An antibody Fv modelled against NirD

The target was NirD, the small subunit of nitrite reductase, or possibly one domain of it.

Target sequence: MTVARVGDVAPGTGKAVVVGDREIALFNVDGTFYALDNTCPHQGGPLAEGWIEGTQVTCPWHAWTFKLTDGKMTLGDYASVEPFDVRVEDDQVQVSRNPRPA

The site ran from H42 and Q43, past W51 and E53, along the stretch from T58 to T65, to a loop bearing M73, T74, L75 and Y78. Much of it offered rings and other nonpolar surface.

Starting Fv, heavy and light chains: VH: EVQLVESGGGLVQPGGSLRLSCAASGFTSKNFAASWVRQAPGKGLEWVASIFSVGSYTDYADSVKGRFTISADTSKNTAYLQMNSLRAEDTAVYYCARLPNPELQTWLWGQGTLVTVSS VL: DIQMTQSPSSLSASVGDRVTITCRASQDIIPLLAWYQQKPGKAPKLLIYSATSLESGVPSRFSGSGSGTDFTLTISSLQPEDFATYYCQQYYDTPYTFGQGTKVEIK

In silico complex, binder last:
């Protein structure tokens, strides 16, 4: 599904978008887009408002950090966020309706 | 060299106010997070307040809610604790802690500043 | 609030002894637990973070274990400088609560 244009999400930032009945955090890292479920598994903090460094995002509420590439917590195998496939076509950012399989 | 320096402690009467500062140097963190922890004389450690993401999330111990305010100034790499309506039981050494590397969840502590609330 | 129960409250030991201190959380905190050493008049010193990771500059005789609710700090061979009070702290969720402390005294 098309959820944004490339210019809607500045490099180094995230944006919450809706895909079906899901809220997805869309991230632009130097022109490469990543998508995760927007809800931090800790206490529900909004990952789209989180801090991006490299290919990681830090939740703004308690600083839990997840890899943008696979949604896994950087600390270890204790928590994860569902990742979604993203593609860019004709200045359109498109996110899959279902999470990426494991 | 990484340093955290607390300041602003002192002697104050009950009902008074103090503002503590926690100036950090030797690291930068784009995700500004800080905590204050206190220790009353002869007692254990008590968490007081935390701030994350320059104020997107704050929380306080029940004993200080409504009286204390945690804040951050990212341009000075400094966290603050505004303490109002001080009580004798607030007498403690106040330590600042910072989270320089959130992916490791490692908190860095200062050396503390003494607050004495006495008539 | 997450309660941290630390035991024992105090212990006496000799130089060279193996010392074990335990900390139990009232709920699963994954490994978001730290151990601190504190000597009189000094700030707490971080020994272990994330339950098992040794902080830089801390001697290898210190080790941590556990995940979930039950955690242990071990000093494999107690040294004279290790007589101090030890605290665990969970940092899973605010309030970031501490155990009540364990005082390690010379026998």
């Amino acid at each position: 599904m098309t959820v944004a244009r490339v210019g809607d999400v500045a490099p180094g930032t995230g944006k919450a978008v809706v895909v079906g009945d899901r809220e997805i955090a869309l991230f632009n890292v130097d022109g490469t887009f990543y998508a995760l479920d927007n809800t931090c598994p800790h206490q529900g903090g909004p990952l789209a408002e989180g801090w991006i460094e490299g290919t990681q995002v830090t939740c703004p509420w308690h600083a839990w950090t997840f890899k943008l590439t696979d949604g896994k917590m950087t600390l270890g195998d204790y928590a994860s966020v569902e990742p979604f496939d993203v593609r860019v076509e004709d200045d359109q950012v498109q996110v899959s309706r279902n999470p990426r399989p494991a | 060299e990484v340093q955290l320096v607390e300041s602003g402690g002192g002697l104050v009467q009950p009902g008074g106010s103090l503002r503590l500062s926690c100036a950090a140097s030797g690291f930068t963190s784009k995700n500004f997070a800080a905590s204050w922890v206190r220790q009353a004389p002869g007692k254990g450690l008590e968490w007081v307040a935390s701030i994350f993401s320059v104020g997107s999330y704050t929380d306080y111990a029940d004993s200080v809610k409504g009286r204390f305010t945690i804040s951050a100034d990212t341009s000075k790499n400094t966290a603050y604790l505004q303490m109002n309506s001080l009580r004798a039981e607030d007498t403690a050494v106040y330590y600042c802690a910072r989270l320089p590397n959130p992916e490791l969840q490692t908190w860095l502590w200062g050396q503390g500043t003494l607050v004495t609330v006495s008539s | 609030d997450i309660q941290m129960t630390q035991s024992p409250s105090s212990l006496s030991a000799s130089v060279g002894d193996r010392v074990t201190i335990t900390c139990r959380a009232s709920q699963d905190i994954i490994p978001l637990l730290a151990w601190y050493q504190q000597k009189p008049g000094k700030a707490p010193k971080l020994l272990i973070y994330s339950a098992t990771s040794l902080e830089s500059g801390v001697p290898s005789r210190f080790s941590g274990s556990g995940s979930g609710t039950d955690f242990t700090l071990t000093i494999s061979s107690l040294q004279p400088e290790d007589f101090a009070t030890y605290y665990c702290q969970q940092y899973y969720d605010t309030p970031y609560t501490f155990g009540q402390g364990t005082k390690v005294e010379i026998k």

Numbering is sequential along each chain. Binder positions are labelled heavy or light, and all other residues are the target's. The structures and binding effects were all computed, so however believable, they remain unmeasured predictions.

The first round combined heavy A33M, F52V and Y57N with light Y92Q. The alanine had made no steady contact, the phenylalanine lay against W61, H62 and A63, the heavy tyrosine met W61 and H62, and the light tyrosine H42 and W64. The replacements rendered the binder more potent in the prediction and were kept. Heavy M33 reached H62, heavy V52 settled on W51 and P60, and heavy N57 hydrogen-bonded to the W61 backbone. Light Q92 preserved a backbone hydrogen bond to H42, and heavy D59 gained a bond to H62. Shedding bulky rings may have improved the seating, though no single change could be credited.

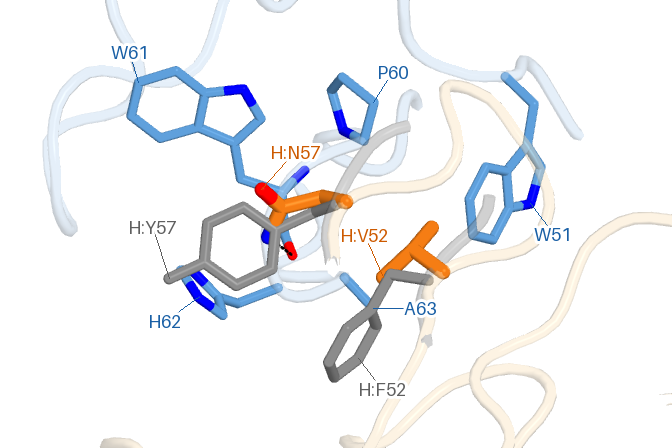
Heavy F52V and Y57N near W51 and P60 to A63, with old side chains gray, new ones orange and target residues blue. Each close-up shows one of several predicted models, with close polar atoms joined by dashes; the text follows the consensus of the predictions, so the two can differ.

Heavy F32M replaced a ring that only grazed W51. What it produced was weaker predicted binding. The methionine made no steady target contact, so the phenylalanine may have mattered mainly in supporting its own loop.

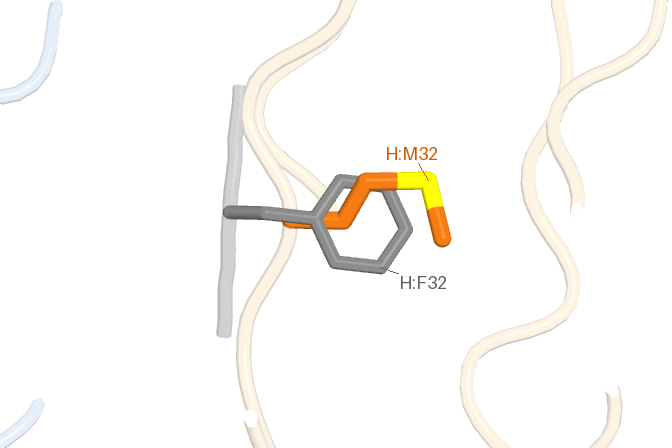
Heavy F32M, with no target residue close enough to draw.

Next came light L32M and T94N, where the leucine rested on W64 and L75 and the threonine brushed H62. It seemed from the model that the pair left affinity much lower. The methionine kept both partners and added M73, while the asparagine stayed marginal. The contacts did not explain the loss.

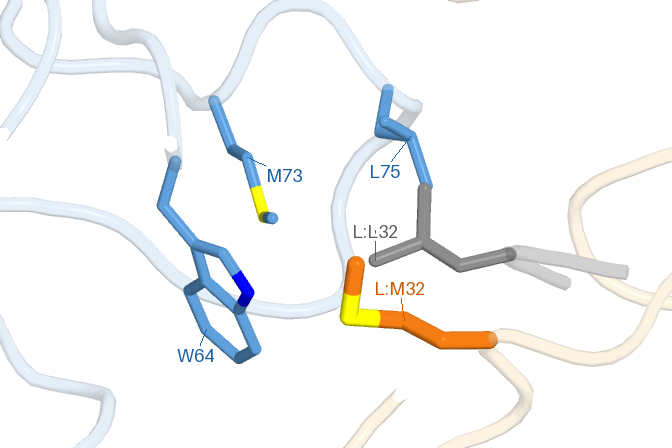
Light L32M beside W64, M73 and L75.

Heavy V52I and V54I were tried with light I30S and L32V. Both valines touched W51, and the light pair covered W64, M73, L75 and Y78. The set rendered the binder far less potent in the prediction. No reliable pose emerged, but adding bulk at one nonpolar patch while stripping it from the other may have spoiled the fit.

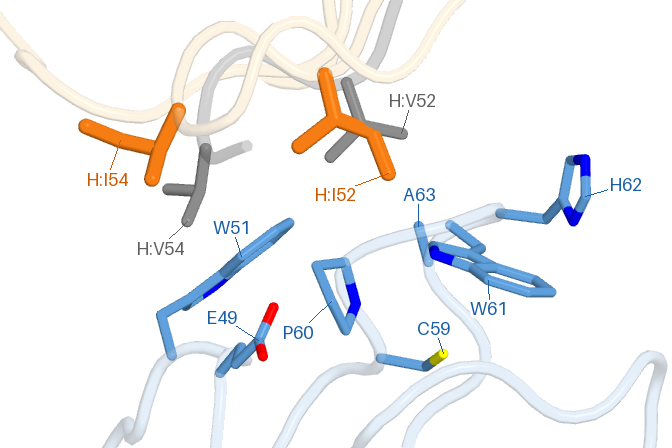
Heavy V52I and V54I, laid onto the earlier design's pose, near W51 and C59 to A63.

Heavy P100T changed a residue in the third heavy loop that had no steady target contact. What it produced was tighter predicted binding, and it was carried forward. The threonine stayed off the target too, but heavy S29 gained a hydrogen bond to E53, heavy M33 reached A63 and heavy V54 reached P60. Removing proline's backbone constraint perhaps let the loops settle better.

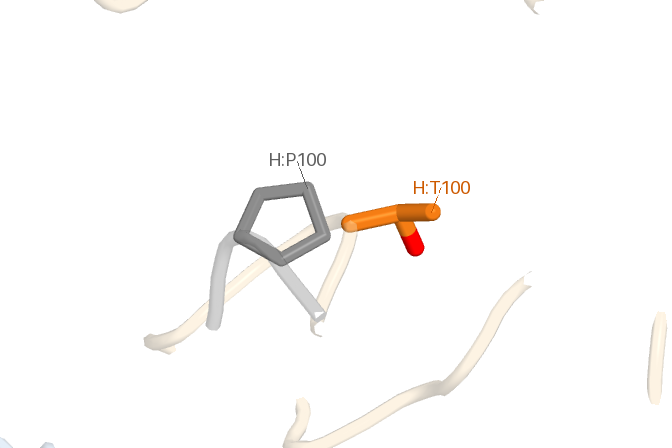
Heavy P100T, with no target residue within drawing range.

The next round joined heavy F32N and P102D to light I30F and L32F. The phenylalanine skimmed W51, the proline sat on T58, and the light pair lay over W64 and its neighbours. Modelled affinity appeared to end up far lower. The complex could not be placed with confidence, so crowding by the new rings and an ill-placed charge beside T58 were only conjectures.

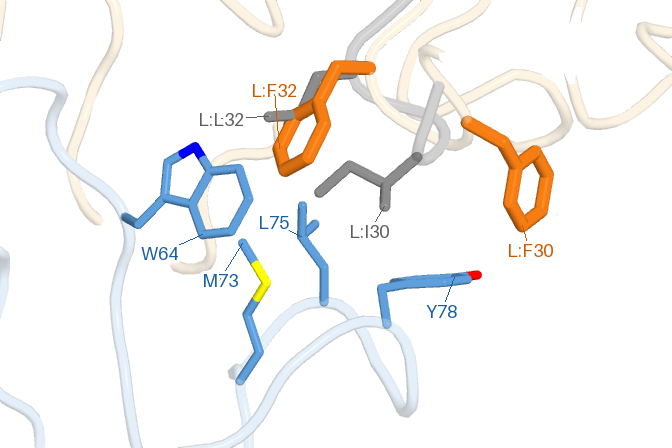
Light L32F and I30F with W64, M73, L75 and Y78.

Heavy N31I and light I30P altered an asparagine lying on W51 and an isoleucine spanning W64, M73 and Y78. They rendered the binder much less potent in the model. Heavy I31 made no steady contact, and light P30 retained only Y78. Uncovering nonpolar surface at both ends of the site was the likely cost.

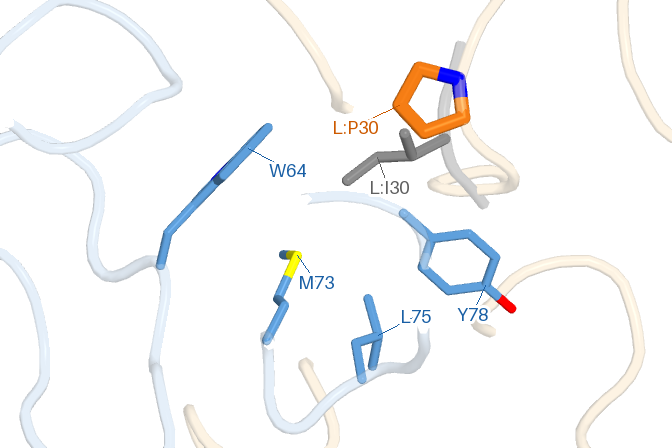
Light I30P near W64, M73, L75 and Y78.

Heavy V52L and P102F enlarged a valine touching W51, P60 and H62 and the proline on T58. What they produced was weaker computed binding. The leucine traded H62 for W61 and A63, and the phenylalanine spread to W51 and A63. Meanwhile heavy M33 lost A63 and heavy V54 lost P60, suggesting that the larger side chains displaced useful neighbours.

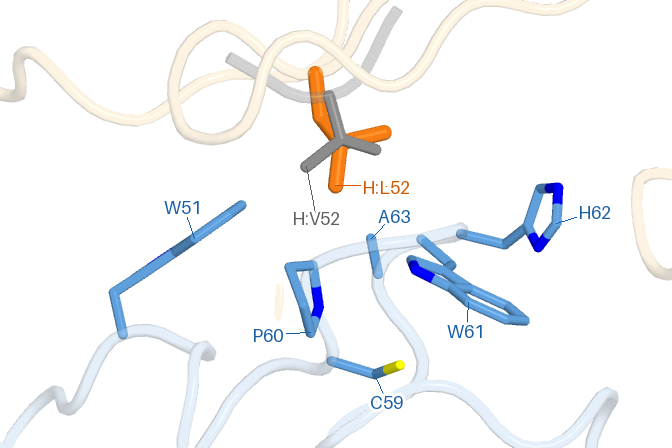
Heavy V52L among W51 and C59 to A63.

Heavy N31S and light P31A trimmed residues resting, respectively, on W51 and on L75 and Y78. It seemed that they left predicted affinity much lower. The serine still met W51, but the alanine kept only Y78, and light D93 switched its hydrogen bond from H42 to Q43. The proline may have shaped its loop as well as covering target surface.

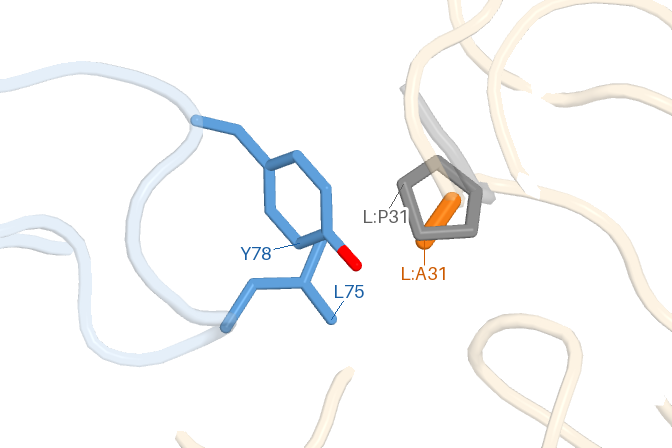
Light P31A beside L75 and Y78.

Heavy N57S, L99Q and Q105H came with light Y96H. The asparagine and glutamine bonded to the backbone of W61 and A63 respectively, while the leucine grazed A63 and the tyrosine H62. The combination rendered the binder less potent in the prediction. Heavy S57 kept its bond and heavy Q99 remained marginal, but light H96 lost touch. Heavy H105 turned to T74 and L75, and heavy E103 lost its backbone bond to T74. That rearrangement was possibly a poor exchange.

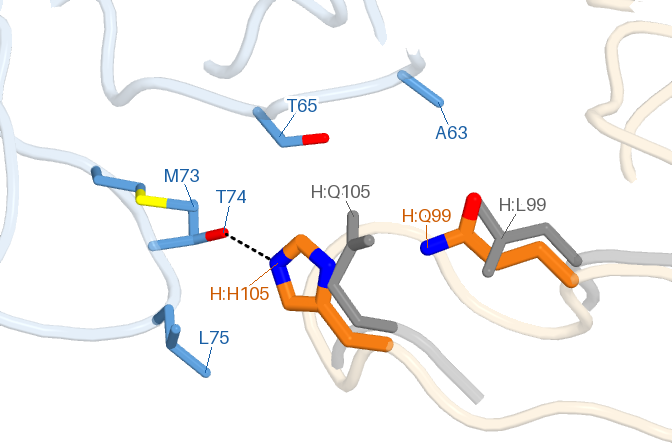
Heavy Q105H and L99Q near A63, T65 and M73 to L75.

Heavy V52F and N57Y restored the starting rings, replacing the valine on W51, P60 and H62 and the asparagine on W61. What this produced was far weaker modelled binding. The phenylalanine lay on G50, W51 and P60, and the tyrosine on P60 and W61. Heavy M33 lost H62, heavy V54 lost W51 and heavy S29 lost E53, as though the pocket had become overfilled.

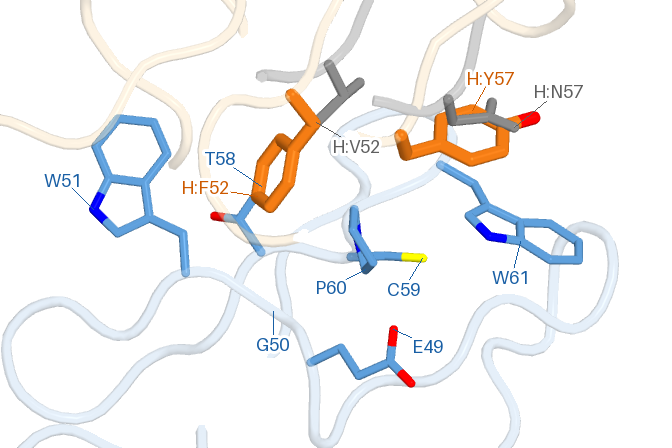
Heavy V52F and N57Y near E49 to W51 and T58 to W61.

Heavy F32I and V52I changed the ring at the edge of W51 and that same valine. Predicted affinity seemed to be left much lower. Heavy I32 had no steady contact, while heavy I52 added W61 and A63, yet the bonds from heavy S29 to E53 and heavy D59 to H62 disappeared. Either lost loop support or extra bulk could have been responsible.

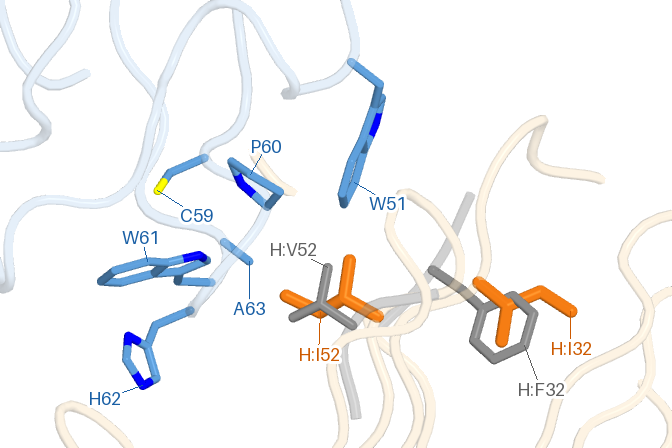
Heavy V52I and F32I with W51 and C59 to A63.

Heavy V54S and light L32Y replaced a valine on W51 and P60 and the leucine on W64 and L75. They rendered the binder far less potent in the calculation. The serine gave up P60. The tyrosine hydrogen-bonded to W64 and reached M73, but light I30 lost both of those residues, apparently pushed aside by the ring.

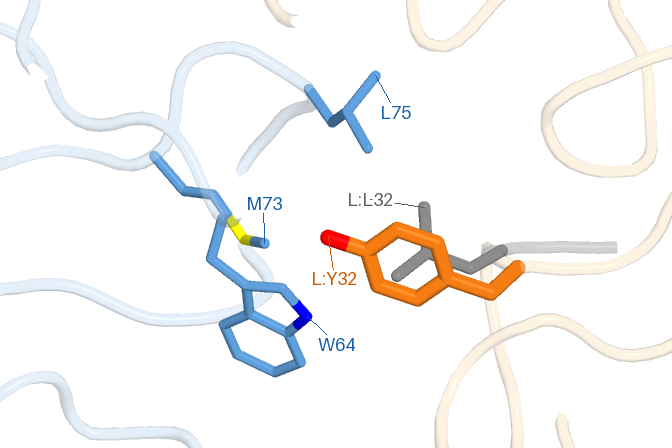
Light L32Y against W64, M73 and L75.

Heavy N57Y was then paired with heavy L104I. The asparagine bonded to the W61 backbone, and the leucine had no steady contact. What the pair produced was tighter predicted binding, and it became the best design so far. The tyrosine stacked against W61 and H62, the isoleucine brushed L75, and heavy V54 gained G50. Tyrosine had fared badly alongside heavy F52, so it may have needed the smaller valine there, although heavy L104I could also have supplied the gain.

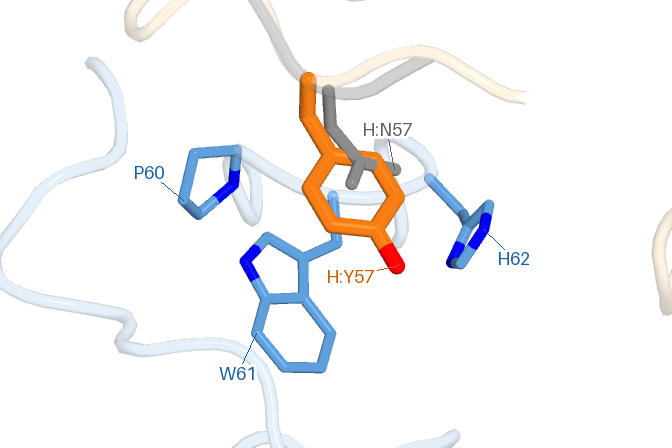
Heavy N57Y beside P60, W61 and H62.

Light I30L swapped the isoleucine on W64, M73 and Y78 for its isomer. It seemed to leave computed affinity lower. The leucine held W64 and Y78 but missed M73, and light D93 again moved from H42 to Q43. With size unchanged, the position of the branch probably mattered.

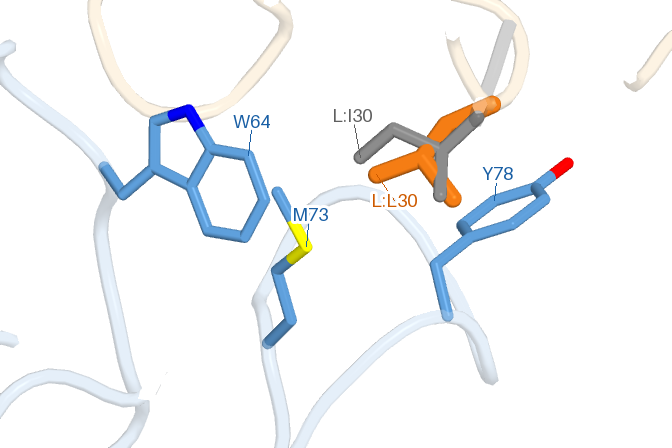
Light I30L with W64, M73 and Y78.

Heavy Y57L, D59S and Q105L accompanied light I30V. The tyrosine covered W61 and H62, the aspartate bonded to H62, the glutamine bonded to the A63 backbone and touched L75, and the isoleucine spanned W64, M73 and Y78. The set rendered the binder much less potent in the model. Heavy L57 kept only W61, heavy S59 lost contact, heavy L105 merely leaned on A63, and light V30 fell short of M73. Lost hydrogen bonds and thinner packing presumably added up.

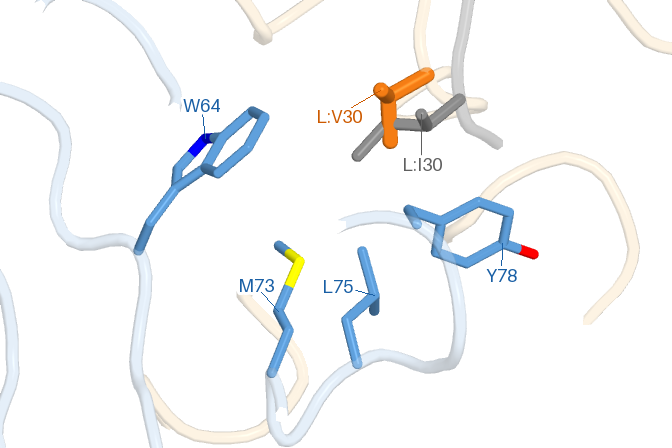
Light I30V near W64, M73, L75 and Y78.

Light T94A shortened the threonine that skimmed H62. What it produced was essentially unaltered predicted binding, and it was not kept. The alanine made no steady contact, while heavy V52 regained H62. The threonine evidently contributed little.

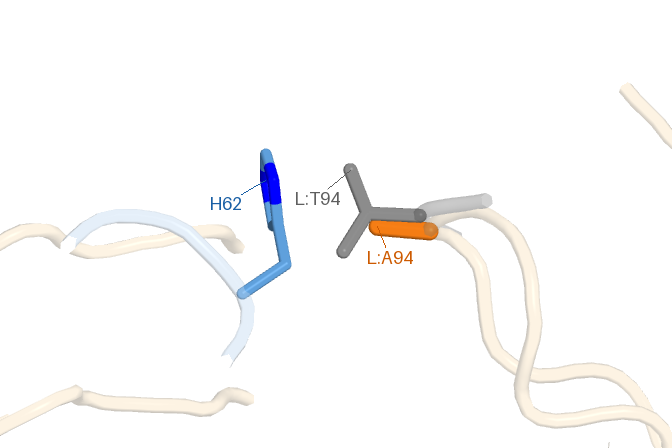
Light T94A near H62.

The best design overall therefore carried heavy A33M, F52V, P100T and L104I and light Y92Q, with heavy Y57 restored. It was predicted to bind far better than the start, through a confidently modelled interface.

Final Fv: VH: EVQLVESGGGLVQPGGSLRLSCAASGFTSKNFMASWVRQAPGKGLEWVASIVSVGSYTDYADSVKGRFTISADTSKNTAYLQMNSLRAEDTAVYYCARLTNPEIQTWLWGQGTLVTVSS VL: DIQMTQSPSSLSASVGDRVTITCRASQDIIPLLAWYQQKPGKAPKLLIYSATSLESGVPSRFSGSGSGTDFTLTISSLQPEDFATYYCQQYQDTPYTFGQGTKVEIK

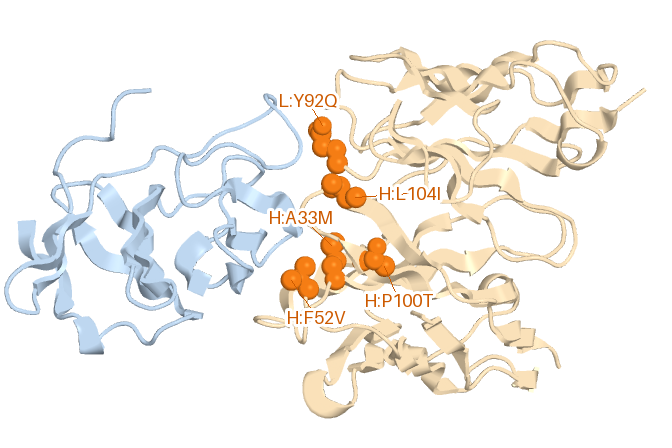
The whole final complex, with the target pale blue, the binder pale orange and side chains that differ from the start as orange spheres.

The predictions favored closely fitted nonpolar side chains over two patches. Around W51 and P60 to A63, that meant small valines at heavy 52 and 54, methionine at heavy 33 and, in that setting, tyrosine at heavy 57, with heavy N31 and P102 resting nearby on W51 and T58. Over W64, M73, L75 and Y78, it meant light I30, P31 and L32, where even leucine was a poorer substitute for the isoleucine. Hydrogen bonds completed the interface: heavy S29 to E53, heavy D59 to H62, heavy Q105 to the A63 backbone, the heavy E103 backbone to T74, and light Q92 and D93 to H42. Behind the contacts, the models preferred phenylalanine at heavy 32 and threonine at heavy 100.

They argued against enlarging heavy V52, disturbing light 30 to 32 or giving up those hydrogen bonds, although most of that evidence came from combined replacements. A side chain that reached more of the target often did so while its neighbours lost their hold.